Engineer: The target is ferrous iron transport protein A from Acidobacteriota.

Target sequence: MNLYQARSLSLLRISLISGGWGVRRNLNQLGLHVGDEISVVRKAPFGGPLVVDTRGHRVAIGRRLAEKIGVEVLP

Starting antibody Fv, numbered sequentially along each chain: VH: QVQLVQSGAEVKKPGSSVKVSCKASGGTFSIYTDSWVRQAPGQGLEWMGGITSTLGTTNYAQKFQGRVTITADESTSTAYMELSSLRSEDTAVYYCARVGYDTTNGRVDRDDFEAIWGQGTTVTVSS VL: QSALTQPASVSASPGQSITISCTGTSSDVGAYDYVSWYQQHPGKAPKLLIFDVSERPSGVSHRFSGSKSGNTASLTISGLQAEDEADYYCASQGDDDDVVFGTGTKVTVL

In silico complex, binder last:
């Protein structure tokens, strides 16, 4: 599933990143990589940005970028 | 404090088009989505579509596919919604709404979230 | 996509609690936590009350609470006050990009 589909407070691992150079550059600037453990903290309405917790700090991720991040739910 | 200011009321004839603007002032968001919602007289809210700031991508409600065009000019912090082939049923108040975060290098502090509505733009379609 | 189903009206006396339902499907309200609630007074733009099913934005009274079970989301207004008389809309998203509003509920304070 993609990151936008994930339920709040689920512990997740980034399993893949789909998309071109712009997507990969944006994710690198946010410090997000395949294998990272993250959780969804907040979901804004109207297809608005997500807030995720990564390594103890929070980053905002736009919907279309989140849709290009594949995740798996961790137990 | 960010405010959304929309363009003024318009009276249009059937078959024409209307373009409504929505300008953010008093600040900027680093990551946001602008949406357009209309409300016909005495009716409920209806989502038309939106545009994201990061990738500039648009989403349109199926009902408006082919008639609505949503754009943004980030240099002026202004979003636009254009509705074509107007009919009397398009008479409504058109709202823009923004959901966004102010970020520093992608980081969000806990007081940055805002959901803001414009004042609305009345569009009247009459023959 | 059909509008989410809400009761047309709900009324109660000041100080009472009311609950407004918002029924969608297993593809939207049942599948995702993208439920939000809006308050609209006559002639005014809507105001966000609840997002992410149950979260309140800064400045929204703790008298407003949200929840969901199955395909139905609920907004509860406790300690009903005269200024709560307004129209209330839920909204949700599903697998597609569409945002769908509920049919709206008029709350009357008796």
């Amino acid at each position: 599933m993609n990151l936008y589909q994930a339920r709040s407070l689920s512990l997740l691992r980034i399993s893949l990143i789909s998309g071109g150079w712009g997507v990969r550059r944006n994710l690198n600037q946010l410090g997000l990589h395949v294998g990272d453990e993250i959780s969804v903290v907040r979901k804004a309405p109207f297809g608005g940005p997500l807030v995720v917790d990564t390594r103890g700090h929070r980053v905002a991720i736009g919907r279309r970028l989140a849709e290009k991040i594949g995740v798996e739910v961790l137990p | 404090q960010v405010q959304l200011v929309q363009s003024g009321a318009e009276v249009k004839k059937p078959g024409s088009s209307v373009k409504v603007s929505c300008k953010a002032s008093g600040g900027t968001f680093s990551i946001y989505t602008d949406s357009w919602v209309r409300q016909a007289p005495g009716q409920g809210l209806e989502w038309m579509g939106g545009i994201t700031s990061t990738l500039g991508t648009t989403n349109y409600a199926q009902k408006f596919q082919g008639r609505v065009t949503i754009t943004a000019d980030e240099s002026t912090s202004t979003a636009y919604m254009e509705l074509s082939s107007l009919r009397s049923e398009d008479t409504a108040v058109y709202y823009c709404a923004r959901v966004g975060y102010d970020t520093t290098n992608g980081r969000v502090d806990r007081d940055d979230f805002e959901a803001i509505w414009g004042q609305g733009t009345t569009v009247t379609v009459s023959s | 996509q059909s509008a989410l189903t809400q009761p047309a009206s709900v009324s109660a006396s000041p100080g009472q609690s009311i609950t407004i339902s918002c029924t969608g499907t297993s593809s939207d309200v049942g599948a995702y936590d993208y439920v939000s609630w809006y308050q609209q007074h006559p002639g005014k733009a809507p105001k966000l009350l609840i997002f992410d099913v149950s979260e309140r934005p800064s400045g929204v009274s703790h008298r407003f609470s949200g929840s969901k079970s199955g395909n139905t989301a609920s907004l509860t207004i406790s300690g009903l006050q005269a200024e709560d008389e307004a129209d209330y809309y839920c909204a949700s998203q599903g697998d597609d990009d569409d945002v769908v509003f509920g049919t709206g509920t008029k709350v009357t304070v008796l």

Analyst: Every structure and binding outcome here comes from computation, not experiment.

Engineer: What does light p.Ser36Ala do?

Analyst: This CDR-L1 serine only grazes target Pro45. With alanine, the modelled interface deteriorates. The variant has no reliable pose, so contacts cannot explain why removing the hydroxyl matters. The starting antibody remains the working design.

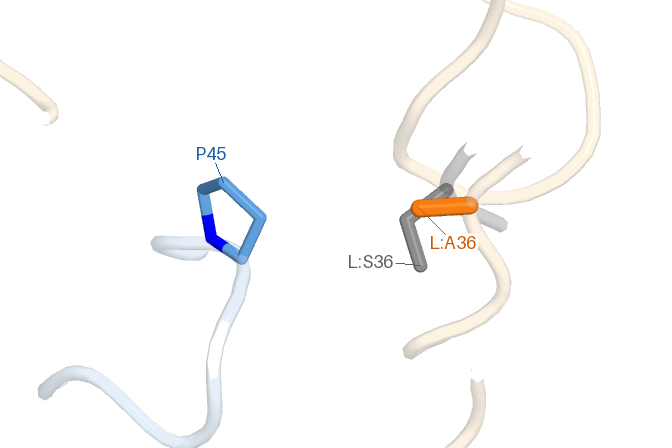
Light p.Ser36Ala beside target Pro45, with the old side chain gray, the new one orange and the target blue. Throughout, dashed lines are the polar contacts of just the one model drawn; the text goes by what most predictions agree on, which may be fewer bonds.

Engineer: How about heavy p.Arg110Asp with heavy p.Phe113Leu?

Analyst: Both lie in CDR-H3, where the arginine brushes target Arg42 and the phenylalanine rests against target Ala44 and Pro45. The modelled interface improves, and both mutations enter the working design.

The leucine keeps the phenylalanine's partners, while the aspartate makes no lasting contact. Heavy Val99 trades target Ala44 for Phe46, light Ser36 settles against target Pro45, and light Asp52 reaches target Arg42. Less positive charge near that arginine may help, as may a smaller hydrophobic side chain, but the effects cannot be separated.

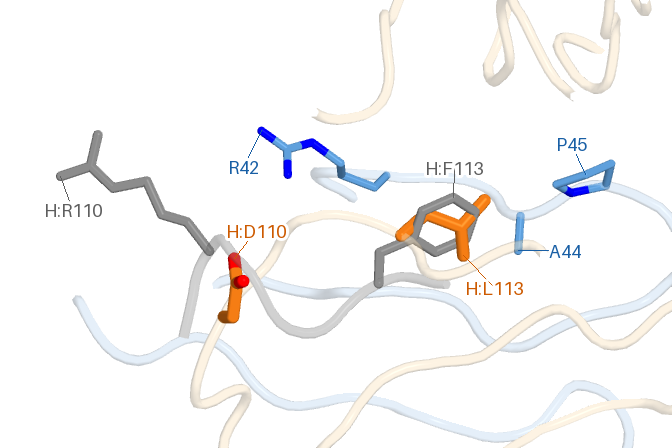
Heavy p.Phe113Leu and p.Arg110Asp with target Arg42, Ala44 and Pro45.

Engineer: What happens with heavy p.Tyr101Glu?

Analyst: This CDR-H3 tyrosine lies against target Pro49 and Val51. Replacing it makes the modelled interface deteriorate. Glutamate keeps those contacts and adds target Ala60 and a salt bridge to target Arg42, but heavy Asp111 and light Glu55 lose their bridges to that arginine. A charged group probably suits the nonpolar patch less well than a ring.

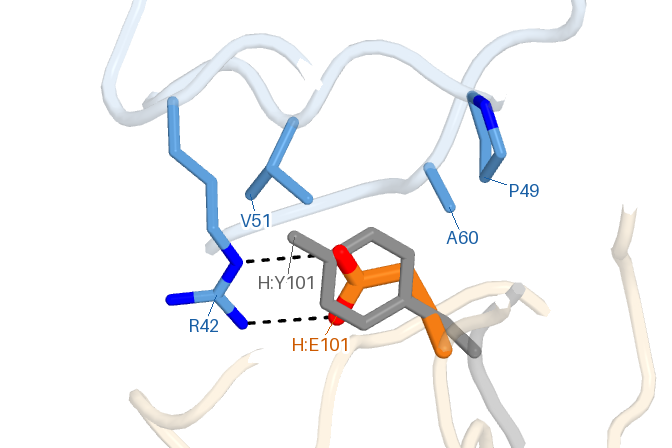
Heavy p.Tyr101Glu with target Arg42, Pro49, Val51 and Ala60.

Engineer: And heavy p.Ala115Asp with light p.Val29Ile?

Analyst: Neither original residue, in CDR-H3 and CDR-L1 respectively, touches the target consistently. The modelled interface deteriorates. The replacements also make no steady contact, and light Asp97 loses its salt bridge to target Arg64. Any effect seems indirect, and the contacts leave the cause unclear.

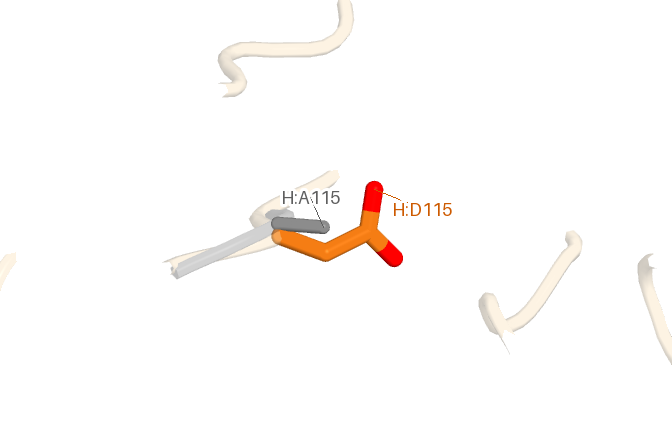
Heavy p.Ala115Asp, with no target residue near enough to draw.

Engineer: What about heavy p.Ser35Thr plus heavy p.Thr103Asn?

Analyst: The CDR-H1 serine sits against target Phe46, and the CDR-H3 threonine skims target Ala60. Here the modelled interface deteriorates. Heavy Thr35 still meets the phenylalanine, but heavy Asn103 has no stable partner. Losses include the backbone hydrogen bond between heavy Gly106 and target Ala60, suggesting that one or both mutations shift CDR-H3.

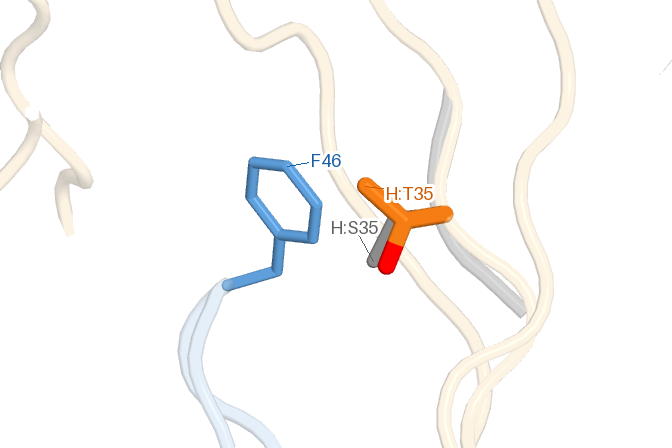
Heavy p.Ser35Thr beside target Phe46, with the old binder laid onto the new pose.

Engineer: How does light p.Gln93Asp fare?

Analyst: In the working design, this CDR-L3 glutamine lightly touches target Tyr4, Phe46, Gly47 and Arg63. The modelled interface deteriorates with the mutation.

Aspartate hydrogen-bonds to target Tyr4 and the Gly47 backbone, and forms a salt bridge with target Arg63. However, heavy Thr33 and light Tyr34 lose their bonds to the backbones of target Gly47 and Tyr4, respectively. In this setting, the gains apparently fail to repay the disruption.

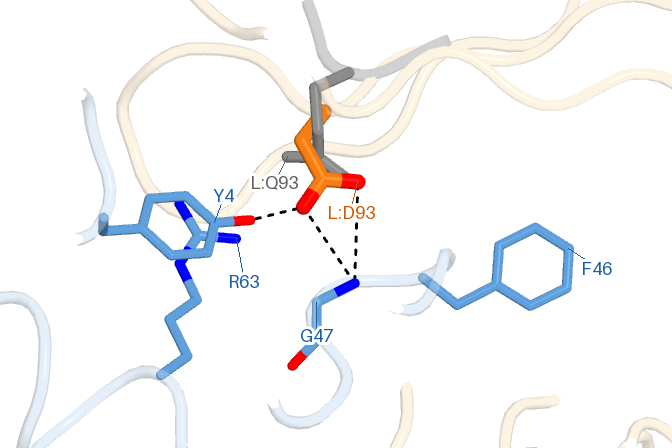
Light p.Gln93Asp with target Tyr4, Phe46, Gly47 and Arg63.

Engineer: What comes of heavy p.Thr57Trp with heavy p.Thr103Trp?

Analyst: Heavy Thr57, in CDR-H2, leans on target Arg64, while heavy Thr103 just reaches target Ala60. The modelled interface deteriorates sharply. Heavy Trp57 still contacts the arginine, which loses its salt bridge to light Asp97, and heavy Trp103 finds no steady partner. The added bulk may be hard to accommodate, though these contacts hardly explain so large a decline.

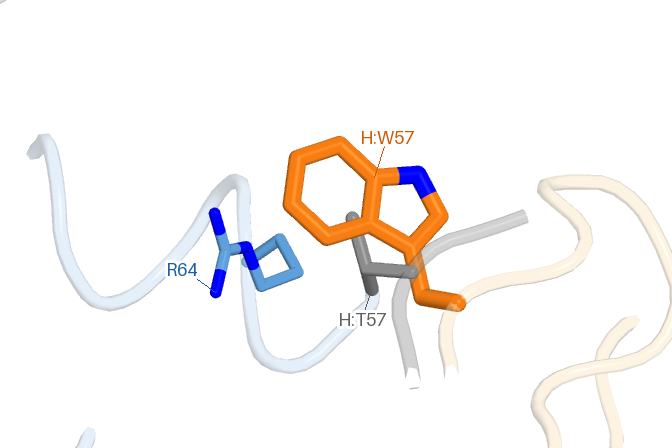
Heavy p.Thr57Trp beside target Arg64.

Engineer: And light p.Tyr34Pro?

Analyst: This CDR-L1 tyrosine contacts target Tyr4 and Lys43 and hydrogen-bonds to the backbone of the former. With proline, the modelled interface improves, so the mutation joins the working design.

Proline keeps only target Lys43. Light Ser36 also lets go of target Pro45, and light Asp97 loses its bridge to target Arg64. Contacts therefore do not explain the gain. Proline's restricted backbone might favor a useful loop shape.

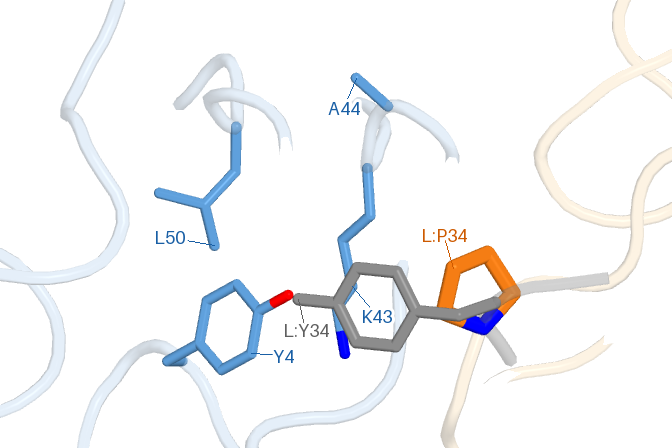
Light p.Tyr34Pro with target Tyr4, Lys43, Ala44 and Leu50.

Engineer: What does heavy p.Val108Leu do?

Analyst: This CDR-H3 valine makes a backbone-to-backbone hydrogen bond with target Arg58 and rests on Val59 and Ala60 in the same strand. The modelled interface deteriorates. Leucine retains the packing but loses the bond. Heavy Arg107 also loses its hydrogen bond to target His57, and heavy Ile31 leaves target Ile61 and Gly62. In this setting, the longer side chain may nudge the loop out of alignment.

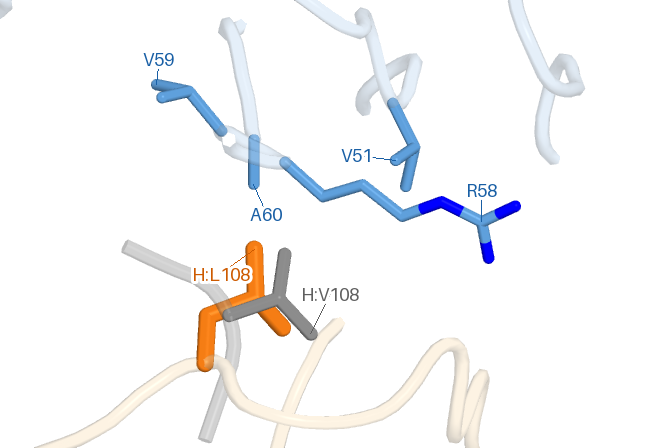
Heavy p.Val108Leu with target Val51, Arg58, Val59 and Ala60.

Engineer: Suppose heavy p.Tyr101Glu and heavy p.Val108Leu come together?

Analyst: The tyrosine covers target Pro49 and Val51, and the valine lies along target Arg58 to Ala60. Together, the mutations make the modelled interface deteriorate greatly.

Glutamate bridges to target Arg42 and keeps Val51 but gives up Pro49. Leucine packs along the strand without the backbone bond to target Arg58, and heavy Gly106 loses its bond to target Ala60. The new salt bridge probably cannot offset the weakened strand pairing.

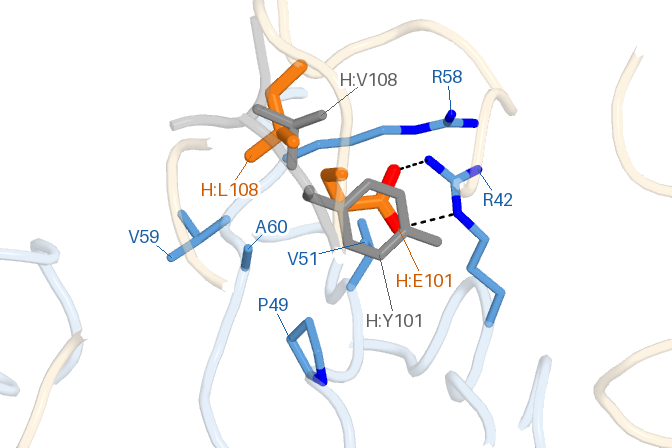
Heavy p.Val108Leu and p.Tyr101Glu with target Arg42, Pro49, Val51, Arg58, Val59 and Ala60.

Engineer: How about heavy p.Tyr101Arg with heavy p.Gly106Val?

Analyst: The tyrosine again starts on target Pro49 and Val51, while the CDR-H3 glycine pairs with the backbone of target Ala60. The modelled interface deteriorates severely, and no trustworthy pose emerges. Repulsion from target Arg42 is plausible, as is a backbone shape that valine cannot readily adopt, but both are conjecture.

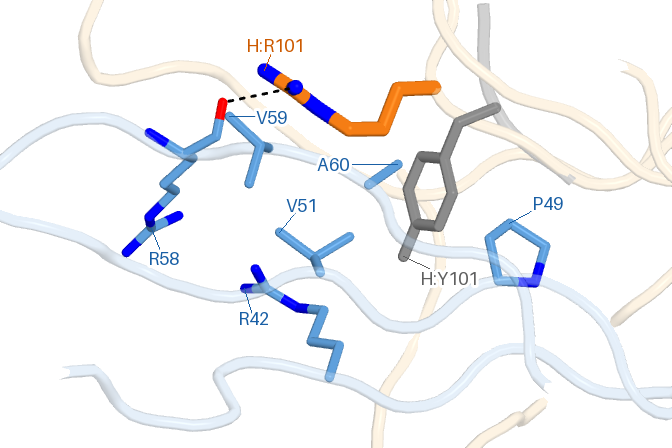
Heavy p.Tyr101Arg with target Arg42, Pro49, Val51, Arg58, Val59 and Ala60.

Engineer: What follows from heavy p.Gly100Val and heavy p.Arg107Tyr?

Analyst: Within CDR-H3, the glycine grazes target Pro49, and the arginine both packs against and hydrogen-bonds to target His57. This variant's modelled interface deteriorates markedly. Valine makes no persistent contact, and tyrosine touches target His57 and Val59 without the hydrogen bond. The backbone bond between heavy Gly106 and target Ala60 also disappears, so either mutation may be distorting the loop.

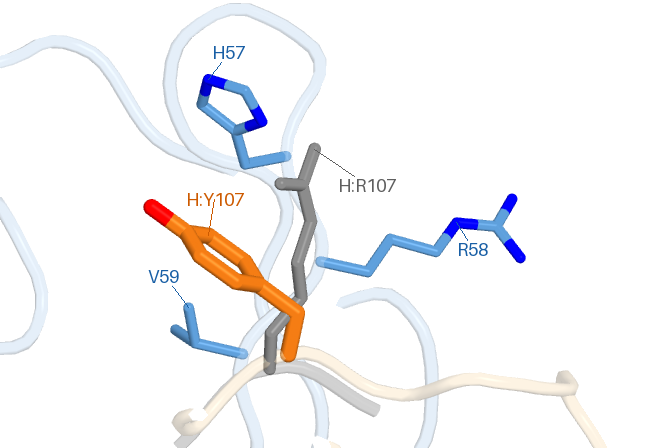
Heavy p.Arg107Tyr with target His57, Arg58 and Val59.

Engineer: And light p.Asp33Glu with light p.Asp52Pro?

Analyst: Light Asp33, in CDR-L1, brushes target Lys43. Light Asp52, in CDR-L2, sits against target Arg42 and Lys43, hydrogen-bonding to target Ser8 and the Lys43 backbone. The modelled interface deteriorates steeply.

Glutamate remains a marginal contact, while proline only skims the two basic residues and makes neither hydrogen bond. Losing that polar anchor is a likely cause, although the pair does not isolate it.

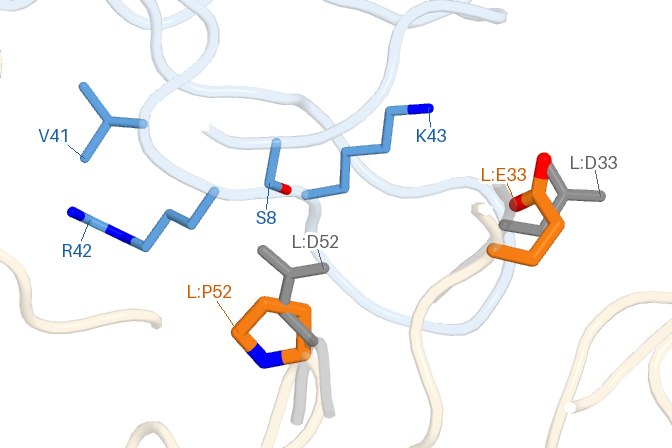
Light p.Asp52Pro and p.Asp33Glu with target Ser8, Val41, Arg42 and Lys43.

Engineer: What about heavy p.Ile31Arg with light p.Asp52Trp?

Analyst: The CDR-H1 isoleucine nestles against target Pro49, Ala60, Ile61 and Gly62, and the aspartate engages target Ser8, Arg42 and Lys43. The modelled interface deteriorates by a wide margin, with no dependable pose to inspect. Either charge at a nonpolar site or a bulky ring at a polar one could be responsible.

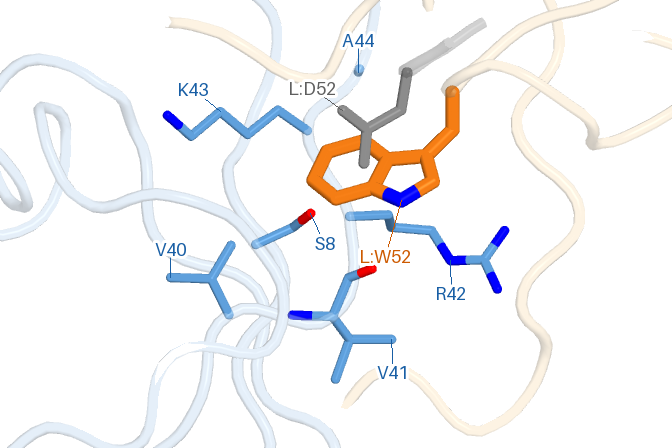
Light p.Asp52Trp with target Ser8, Val40, Val41, Arg42, Lys43 and Ala44.

Engineer: What happens when heavy p.Val108Leu accompanies light p.Gln93Asp?

Analyst: The valine bonds to the backbone of target Arg58 and contacts Val59 and Ala60. The glutamine now hydrogen-bonds to target Tyr4 and the Gly47 backbone. The modelled interface improves, and the working design takes both mutations.

Leucine keeps the backbone bond this time and packs against target Val51 and Arg58. Aspartate meets target Pro45 and Phe46 and bonds to the backbones of target Phe46 and Gly47. Heavy Tyr101 gains a hydrogen bond to target Arg42, and light Asp33 a salt bridge to target Arg63.

Each mutation is unfavorable alone, so together they may permit a different fit. Light Pro34, absent from the earlier aspartate variant, could also contribute.

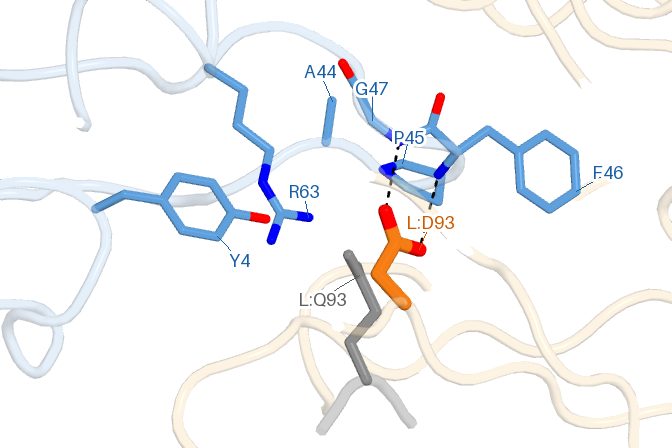
Light p.Gln93Asp with target Tyr4, Ala44, Pro45, Phe46, Gly47 and Arg63.

Engineer: How does heavy p.Thr33Tyr fare?

Analyst: This CDR-H1 threonine hydrogen-bonds to the backbone of target Gly47. The modelled interface deteriorates substantially. Tyrosine exchanges that bond for packing against target Phe46 and Gly48, while heavy Tyr101 and Gly106 lose their bonds to target Arg42 and Ala60, respectively. The ring probably needs more room than the site offers.

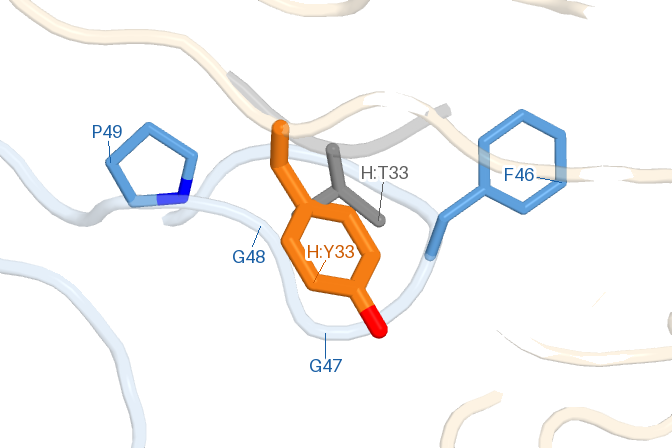
Heavy p.Thr33Tyr with target Phe46, Gly47, Gly48 and Pro49.

Engineer: Which design is best overall?

Analyst: The one carrying heavy p.Val108Leu, p.Arg110Asp and p.Phe113Leu with light p.Tyr34Pro and p.Gln93Asp. Its modelled interface improves greatly on the start and is predicted with confidence.

Its sequence: VH: QVQLVQSGAEVKKPGSSVKVSCKASGGTFSIYTDSWVRQAPGQGLEWMGGITSTLGTTNYAQKFQGRVTITADESTSTAYMELSSLRSEDTAVYYCARVGYDTTNGRLDDDDLEAIWGQGTTVTVSS VL: QSALTQPASVSASPGQSITISCTGTSSDVGAYDPVSWYQQHPGKAPKLLIFDVSERPSGVSHRFSGSKSGNTASLTISGLQAEDEADYYCASDGDDDDVVFGTGTKVTVL

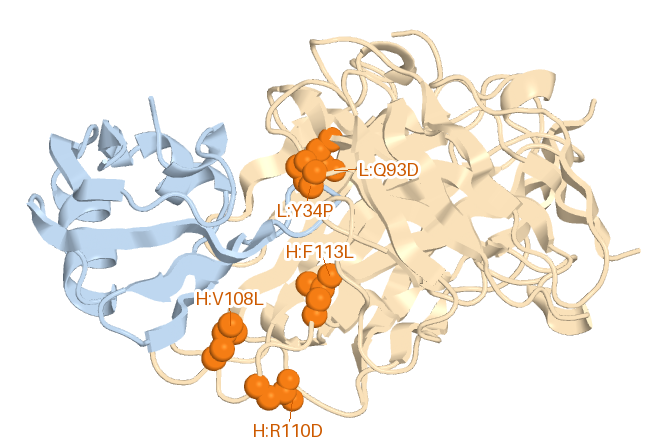
The whole final complex, with the target pale blue, the binder pale orange and side chains that differ from the start as orange spheres.

Engineer: What does this target want from a binder?

Analyst: The predictions favor enclosing the target loop from Ala44 to Pro49. Hydrophobic and aromatic side chains at heavy Trp117 and light Tyr38, Val99 and Phe101 surround target Phe46, alongside small heavy Ser35. Compact polar residues, heavy Thr33 and light Asp93, bond to the loop's backbone.

They also favor CDR-H3 pairing with the target strand through the backbones of heavy Gly106 and Leu108, with heavy Arg107 bonding to target His57. Nonpolar heavy Ile31 and aromatic heavy Tyr101 cover the patch around target Pro49.

Acidic residues suit the basic rim: heavy Asp111 and light Asp52 near target Arg42, and light Asp33 and Asp97 near target Arg63. Proline is favored at light position 34, while heavy Leu108 and light Asp93 are favored only together.

The predictions discourage charge at heavy position 101, a large ring at heavy position 33, and new salt bridges that cost backbone hydrogen bonds. Less certainly, because the mutations come in pairs, they argue against replacing light Asp52 or the CDR-H3 glycines, and against tryptophans at heavy positions 57 and 103.